# Design review: a nanobody against the loader and inhibitor of G40P protein

The nanobody covers a largely helical, acidic face of the loader and inhibitor of G40P protein, where aspartates and glutamates lie among aromatic side chains. All structures and binding effects described here come from computation, not experiment.

Target sequence: MDSTEIISQLIQRRKDLHPDDPAIQEIWNEMVEVLKDNEEKTISLFNSSSKEELYWLSEIFEDLSFEFQSKKLIDCLLELQEKSPDIDMEDDILYAKESMNNDQ

Starting nanobody: EVQLVESGGGLVQPGGSLTLSCAASGFTFSNYVMAWYRQAPGKKRELVAGIGRAGGAIYMDSVKGRFTISRDNAKNSVYLQMNSLRAEDTAVYYCAARLGGGGSDESKYQYWGQGTLVTVSS

Predicted starting complex, target first:
């Protein structure tokens, strides 16, 4: 199954869960596992995502930034925020930026 | 039963320091973004500092360089080290928790503590 299809299914499963559902962490872990091995595909996926999809994907921005340690990813997220300033992901992007500091 | 319990507030002179602590129970602490909010009399509650699941920390501009947020997932605790305190830092400080995502929207924080008062007075 293609990464985009897997991520779309995971977003749908995430959307349907109560905030306290322990399965949320499993979904986040699975999203990260699908994406962490290919930064170029991850950036491409983010650039083609809808506003709704970006809202849910923002939950793992920090996790992916920690995995990639990449300014390129951060630049991508900042551009997405500029294009869609009404998506409520501003702090998640800041957390992502701050998780790639120093110890790299 | 979810609980967030703040401690460490008190009266301190300008230029002084305090460490606030927040002990959490009743939820999977490591899954949550943790934050300190504060509310001065007659003002809206505002984000002071936040810390993500991977340890990324953010701060409001007026506290950068003076305040440090940290978390200890093994102890289910979040801390706020406040240095170089000023009169304008006087407020009730609240510990808050949310699942990741969704930005700084206060309505997304599911759990709140009762608050601890910090008074900075000369």

Numbering is sequential along each chain and follows no antibody scheme. At the start, binder CDR1 touches target Asp20, Trp28 and Tyr95, CDR2 gathers around target Glu62, and CDR3 reaches target Pro19, Asp20, Asp88 and Asp92. Each mutant is built on and compared with the incumbent, the best design so far.

## 1. Isoleucine 58 to leucine

Binder Ile58, in CDR2, rests against target Leu94 and Tyr95. The predicted call for leucine is no real effect on binding, so the starting design stays. Leucine keeps both contacts and adds target Glu98, suggesting that either aliphatic shape suits this patch.

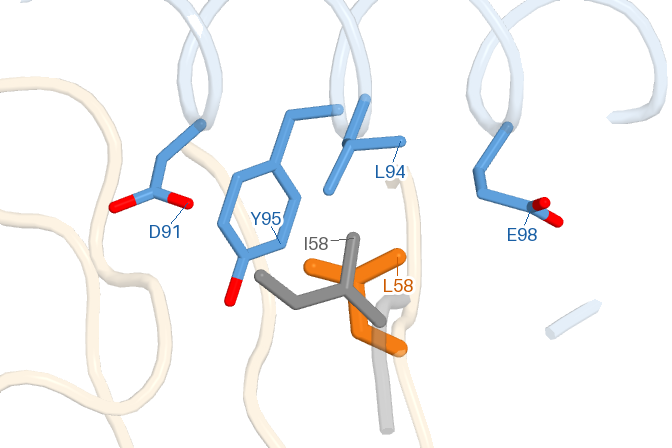
Isoleucine 58 (gray) to leucine (orange), with target Asp91, Leu94, Tyr95 and Glu98 (blue). Dashes in these pictures mark polar contacts in a single prediction; the text counts only contacts that most of the models share.

## 2. Alanine 54 to serine

In CDR2, Ala54 touches target Glu62 and Phe66, and its backbone hydrogen-bonds to that glutamate. Modelled binding with serine is unchanged, and alanine remains. Serine adds a bond to target Glu62, but the Phe66 contact goes and binder Gly55 and Gly56 lose their bonds to the glutamate. These effects may cancel.

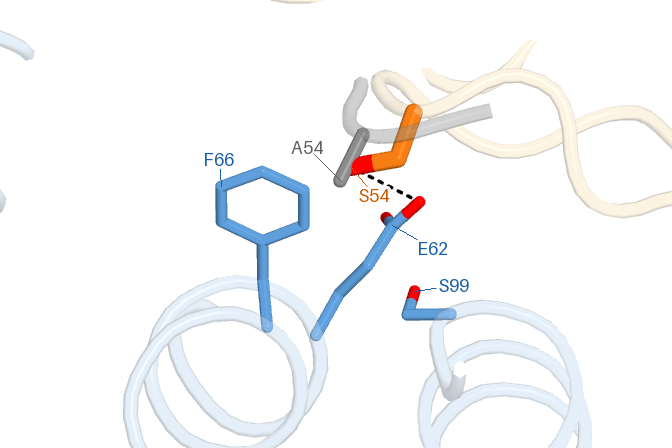
Alanine 54 to serine, with target Glu62, Phe66 and Ser99.

## 3. Glycine 56 to valine

The backbone of CDR2's Gly56 hydrogen-bonds to target Glu62. Valine is expected to make binding neither stronger nor weaker, and is not kept. It lies against target Glu62, Tyr95, Glu98 and Ser99, but binder positions 53, 54 and 56 lose their backbone bonds to the glutamate at 62, probably offsetting the new packing.

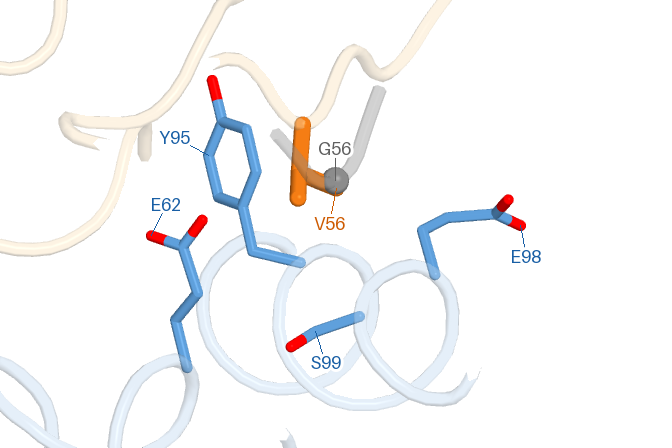
Glycine 56 to valine, with target Glu62, Tyr95, Glu98 and Ser99.

## 4. Arginine 53 to histidine

Arg53 of CDR2 forms a salt bridge with target Asp63, leans on Trp28, and hydrogen-bonds to Glu62 and the Glu59 backbone. Predicted affinity is retained with histidine, and the incumbent stands. Only the salt bridge disappears, which suggests it is dispensable while the other contacts hold.

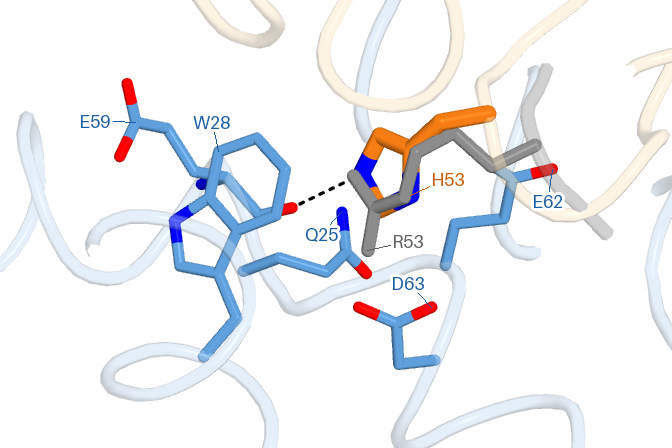
Arginine 53 to histidine, with target Trp28, Glu59, Glu62 and Asp63.

## 5. Isoleucine 58 to tyrosine

This substitution puts an aromatic ring where binder Ile58 meets target Leu94 and Tyr95. Computed affinity moves downward, so isoleucine stays. The mutant cannot be placed reliably on the target, leaving no contacts to interpret; the ring may simply be too bulky.

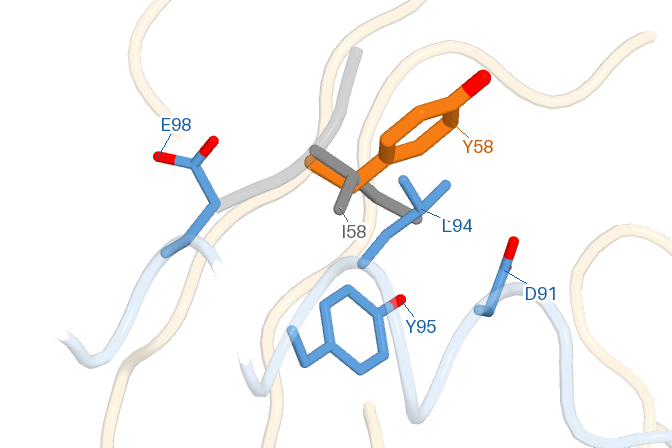
Isoleucine 58 to tyrosine, with target Asp91, Leu94, Tyr95 and Glu98.

## 6. Serine 104 to lysine

Ser104, in CDR3, only grazes target Asp91. The prediction is that lysine does essentially nothing to binding, and it is set aside. Lysine makes equally little contact, so a positive charge near this acidic surface seems insufficient by itself.

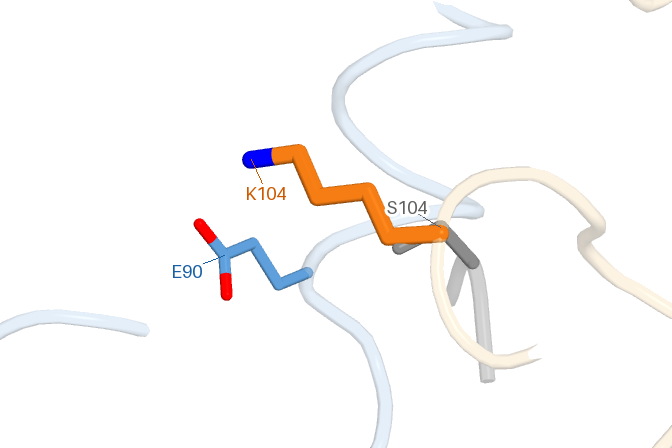
Serine 104 to lysine, with target Glu90 and the old binder overlaid on the new pose.

## 7. Glycine 102 to histidine

CDR3's Gly102 has only marginal contact with target Tyr55, Asp88 and Asp92. Modelled binding with histidine is greatly improved, and this mutant becomes the incumbent. The ring nestles against target Tyr55, Trp56 and Glu59, hydrogen-bonding to the tyrosine and glutamate, while binder Ser104 settles against target Asp91. Being both aromatic and polar, histidine appears well matched to a site that glycine leaves unfilled.

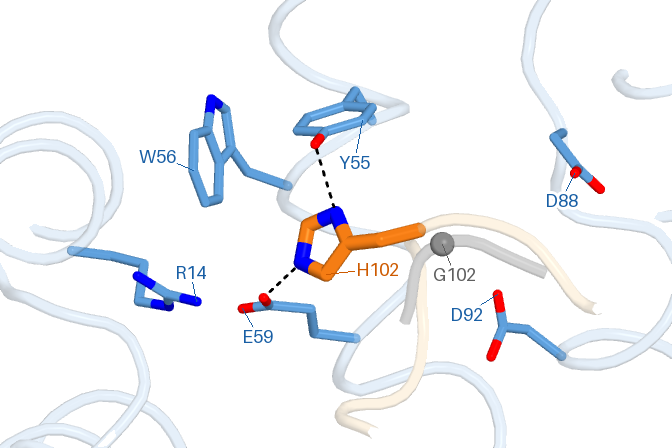
Glycine 102 to histidine, with target Tyr55, Trp56, Glu59, Asp88 and Asp92.

## 8. Glycine 101 to serine

Next door, binder Gly101 bonds through its backbone to target Ser58 and Asp92. There is reason to expect weaker binding with serine, so glycine stays. Serine touches and hydrogen-bonds to target Asp92, but binder His102 trades its bond to target Glu59 for bonds to Ser58 and the Tyr55 backbone, and binder Ser104 loses its packing. Even a small side chain seems to shift the loop unfavorably.

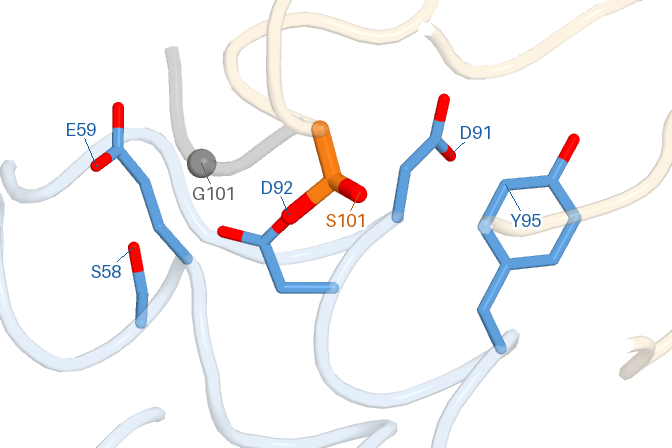
Glycine 101 to serine, with target Ser58, Glu59, Asp91 and Asp92.

## 9. Glycine 56 to alanine

Alanine adds a methyl group where binder Gly56 offers target Glu62 only a backbone bond. Predicted affinity improves over the incumbent, and the substitution is carried forward with His102. Alanine reaches target Glu62, Tyr95, Glu98 and Ser99, as valine does, yet preserves the backbone bonds, probably because it is smaller. Elsewhere, binder Thr28 and Ile51 gain bonds to target Asp20 and Tyr95 respectively, while binder Ala54 loses contact with target Phe66.

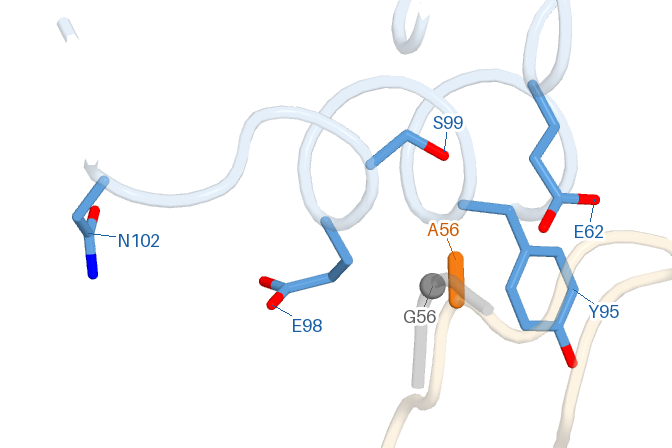
Glycine 56 to alanine, with target Glu62, Tyr95, Glu98 and Ser99.

## 10. Asparagine 31 to isoleucine

In CDR1, Asn31 hydrogen-bonds to the backbone of target Pro19 and Asp21 and touches Trp28. With isoleucine, computed affinity falls, and the incumbent holds. Contact with target Trp28 survives, but both bonds vanish, as does the one from binder Gly55 to target Glu62. The target's loop backbone likely needs a polar partner.

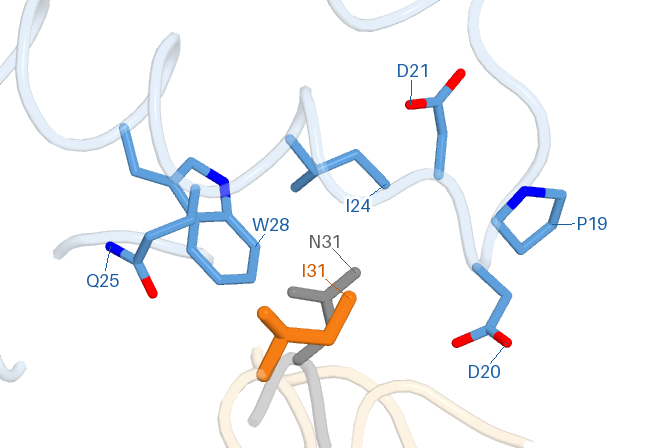
Asparagine 31 to isoleucine, with target Pro19, Asp21 and Trp28.

## 11. Glycine 101 to tryptophan

The largest side chain replaces binder Gly101, whose backbone bonds to target Asp92. The predicted call is sharply reduced binding, and glycine remains. Tryptophan lies against target Tyr55, Ile87 and Asp88, and its backbone bonds to Tyr55 instead. Binder His102 loses both hydrogen bonds and its packing against that tyrosine, suggesting that the indole dislodges its neighbor.

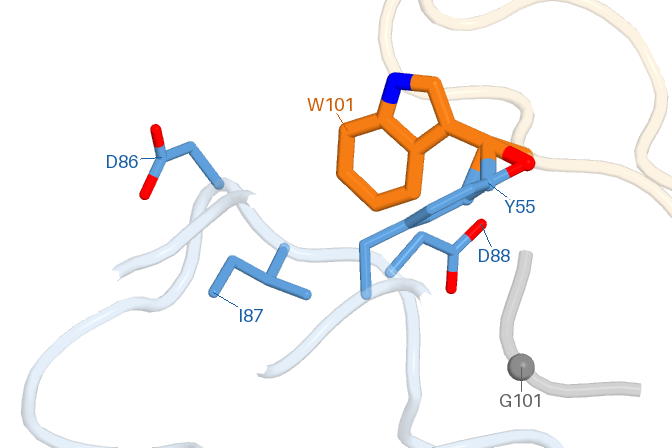
Glycine 101 to tryptophan, with target Tyr55, Ile87 and Asp88 and the old binder overlaid on the new pose.

## 12. Histidine 102 to lysine

Binder His102 bonds to target Tyr55 and Glu59 and sits against Tyr55 and Trp56. Modelled binding with lysine is much reduced, so histidine stays. Lysine keeps only target Tyr55. Binder Lys108 gains a salt bridge to target Asp88, but binder Arg98 loses one to target Asp92. The site apparently rewards ring shape and bonding geometry more than positive charge.

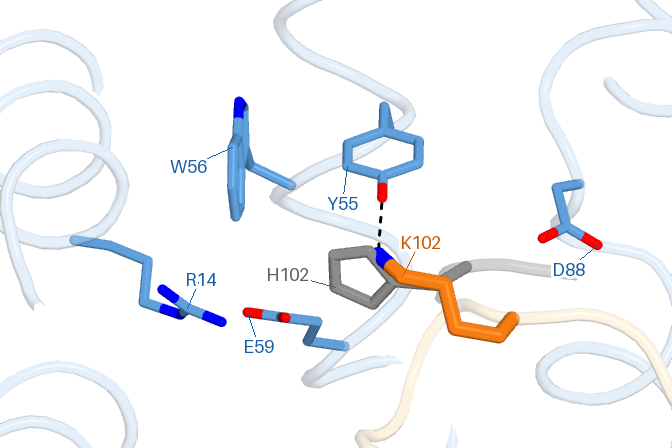
Histidine 102 to lysine, with target Tyr55, Trp56, Glu59 and Asp88.

## 13. Alanine 54 to valine

In the incumbent, Ala54 contacts only target Glu62, through packing and a backbone bond. Valine is expected to strengthen binding, and it joins Ala56 and His102 in the new incumbent. It keeps those contacts and extends to target Asp63 and Phe66. Its branched side chain probably buries more surface without disturbing the loop's hydrogen bonds.

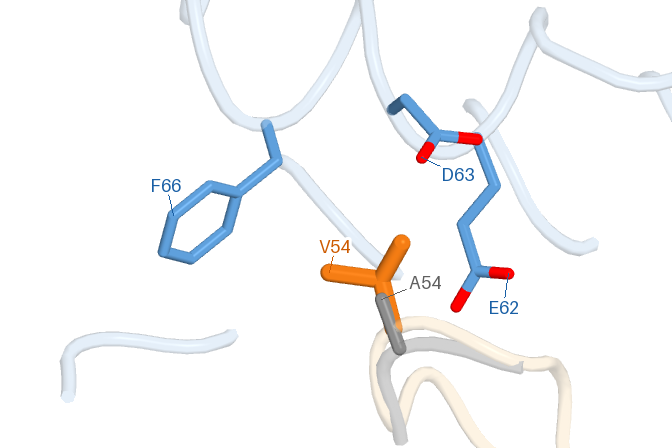
Alanine 54 to valine, with target Glu62, Asp63 and Phe66.

## 14. Tyrosine 111 to asparagine

Tyr111 of CDR3 hydrogen-bonds to target Asp20. With asparagine, predicted affinity is diminished versus the incumbent, which stays. Asparagine finds no lasting contact, and binder Tyr32 loses its packing against target Asp20. The shorter side chain presumably cannot span the gap.

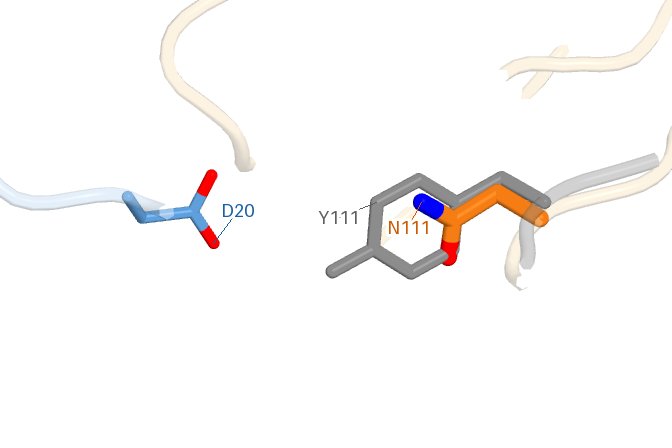
Tyrosine 111 to asparagine, with target Asp20.

## 15. Glycine 103 to serine

CDR3's Gly103 shares a backbone-to-backbone hydrogen bond with target Asp88. Under serine, computed affinity drops, and glycine is kept. The serine backbone still bonds to that aspartate, but the main-chain pairing is gone, and binder Ser104 loses its packing against target Asp91. Binder Arg98 and Lys108 gain salt bridges, so loop geometry may matter more than added charge pairs.

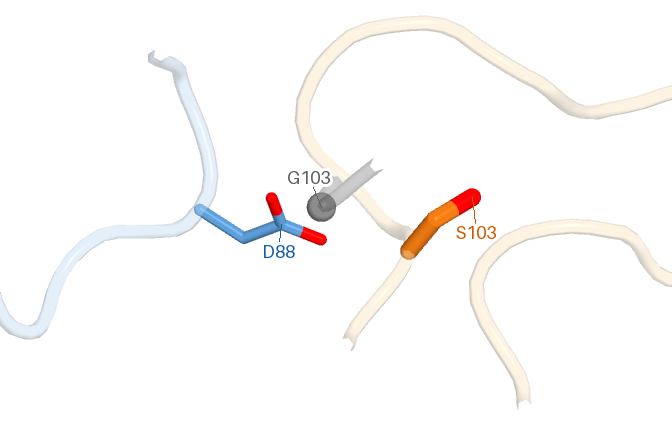
Glycine 103 to serine, with target Asp88.

## 16. Threonine 28 to tryptophan

In CDR1, Thr28 both touches and hydrogen-bonds to target Asp20. Tryptophan is predicted to leave binding about the same, and is not adopted. It gives up the hydrogen bonding and rests against target Asp20 and Pro22, plausibly an even exchange.

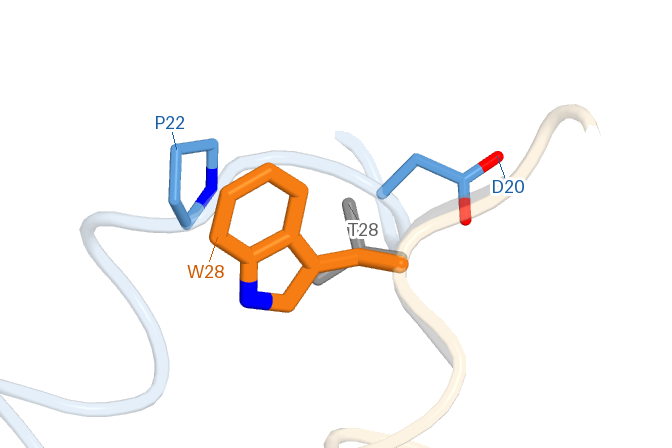
Threonine 28 to tryptophan, with target Asp20 and Pro22.

## The best design and what the target wants

The best design combines alanine 54 to valine, glycine 56 to alanine and glycine 102 to histidine. It is predicted to bind far better than the start, with a confidently modelled interface.

Final nanobody: EVQLVESGGGLVQPGGSLTLSCAASGFTFSNYVMAWYRQAPGKKRELVAGIGRVGAAIYMDSVKGRFTISRDNAKNSVYLQMNSLRAEDTAVYYCAARLGGHGSDESKYQYWGQGTLVTVSS

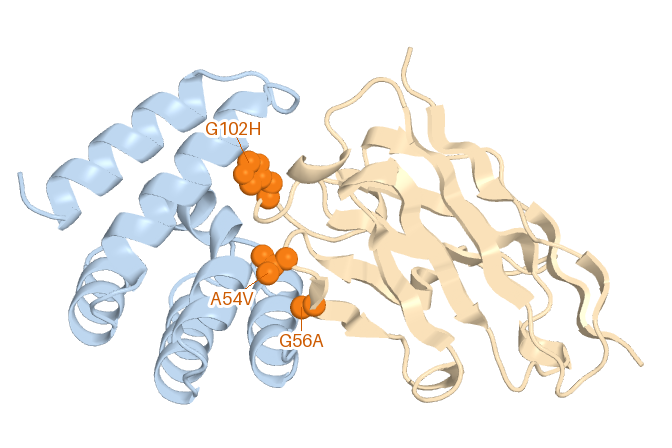
The final complex, with the target pale blue, the binder pale orange and the substituted side chains as orange spheres.

Above all, the predictions favor histidine at binder position 102, a hydrogen-bonding ring against target Tyr55, Trp56 and Glu59, flanked by glycines at 101 and 103. In CDR2 they favor compact nonpolar side chains that add packing while preserving backbone bonds to target Glu62: valine at 54 and alanine at 56. Binder position 58 suits isoleucine or leucine against target Leu94 and Tyr95, and binder position 53 accepts arginine or histidine. The target loop from Pro19 to Asp21 is best served by keeping the hydrogen bonds of binder Asn31 and Tyr111.

On the binder, the predictions argue against side chains at 101 or 103, lysine at 102, tyrosine at 58, a nonpolar residue at 31 and a short one at 111. Although the surface is acidic, neither added lysine improves predicted binding; the gains come with close packing that leaves existing hydrogen bonds intact.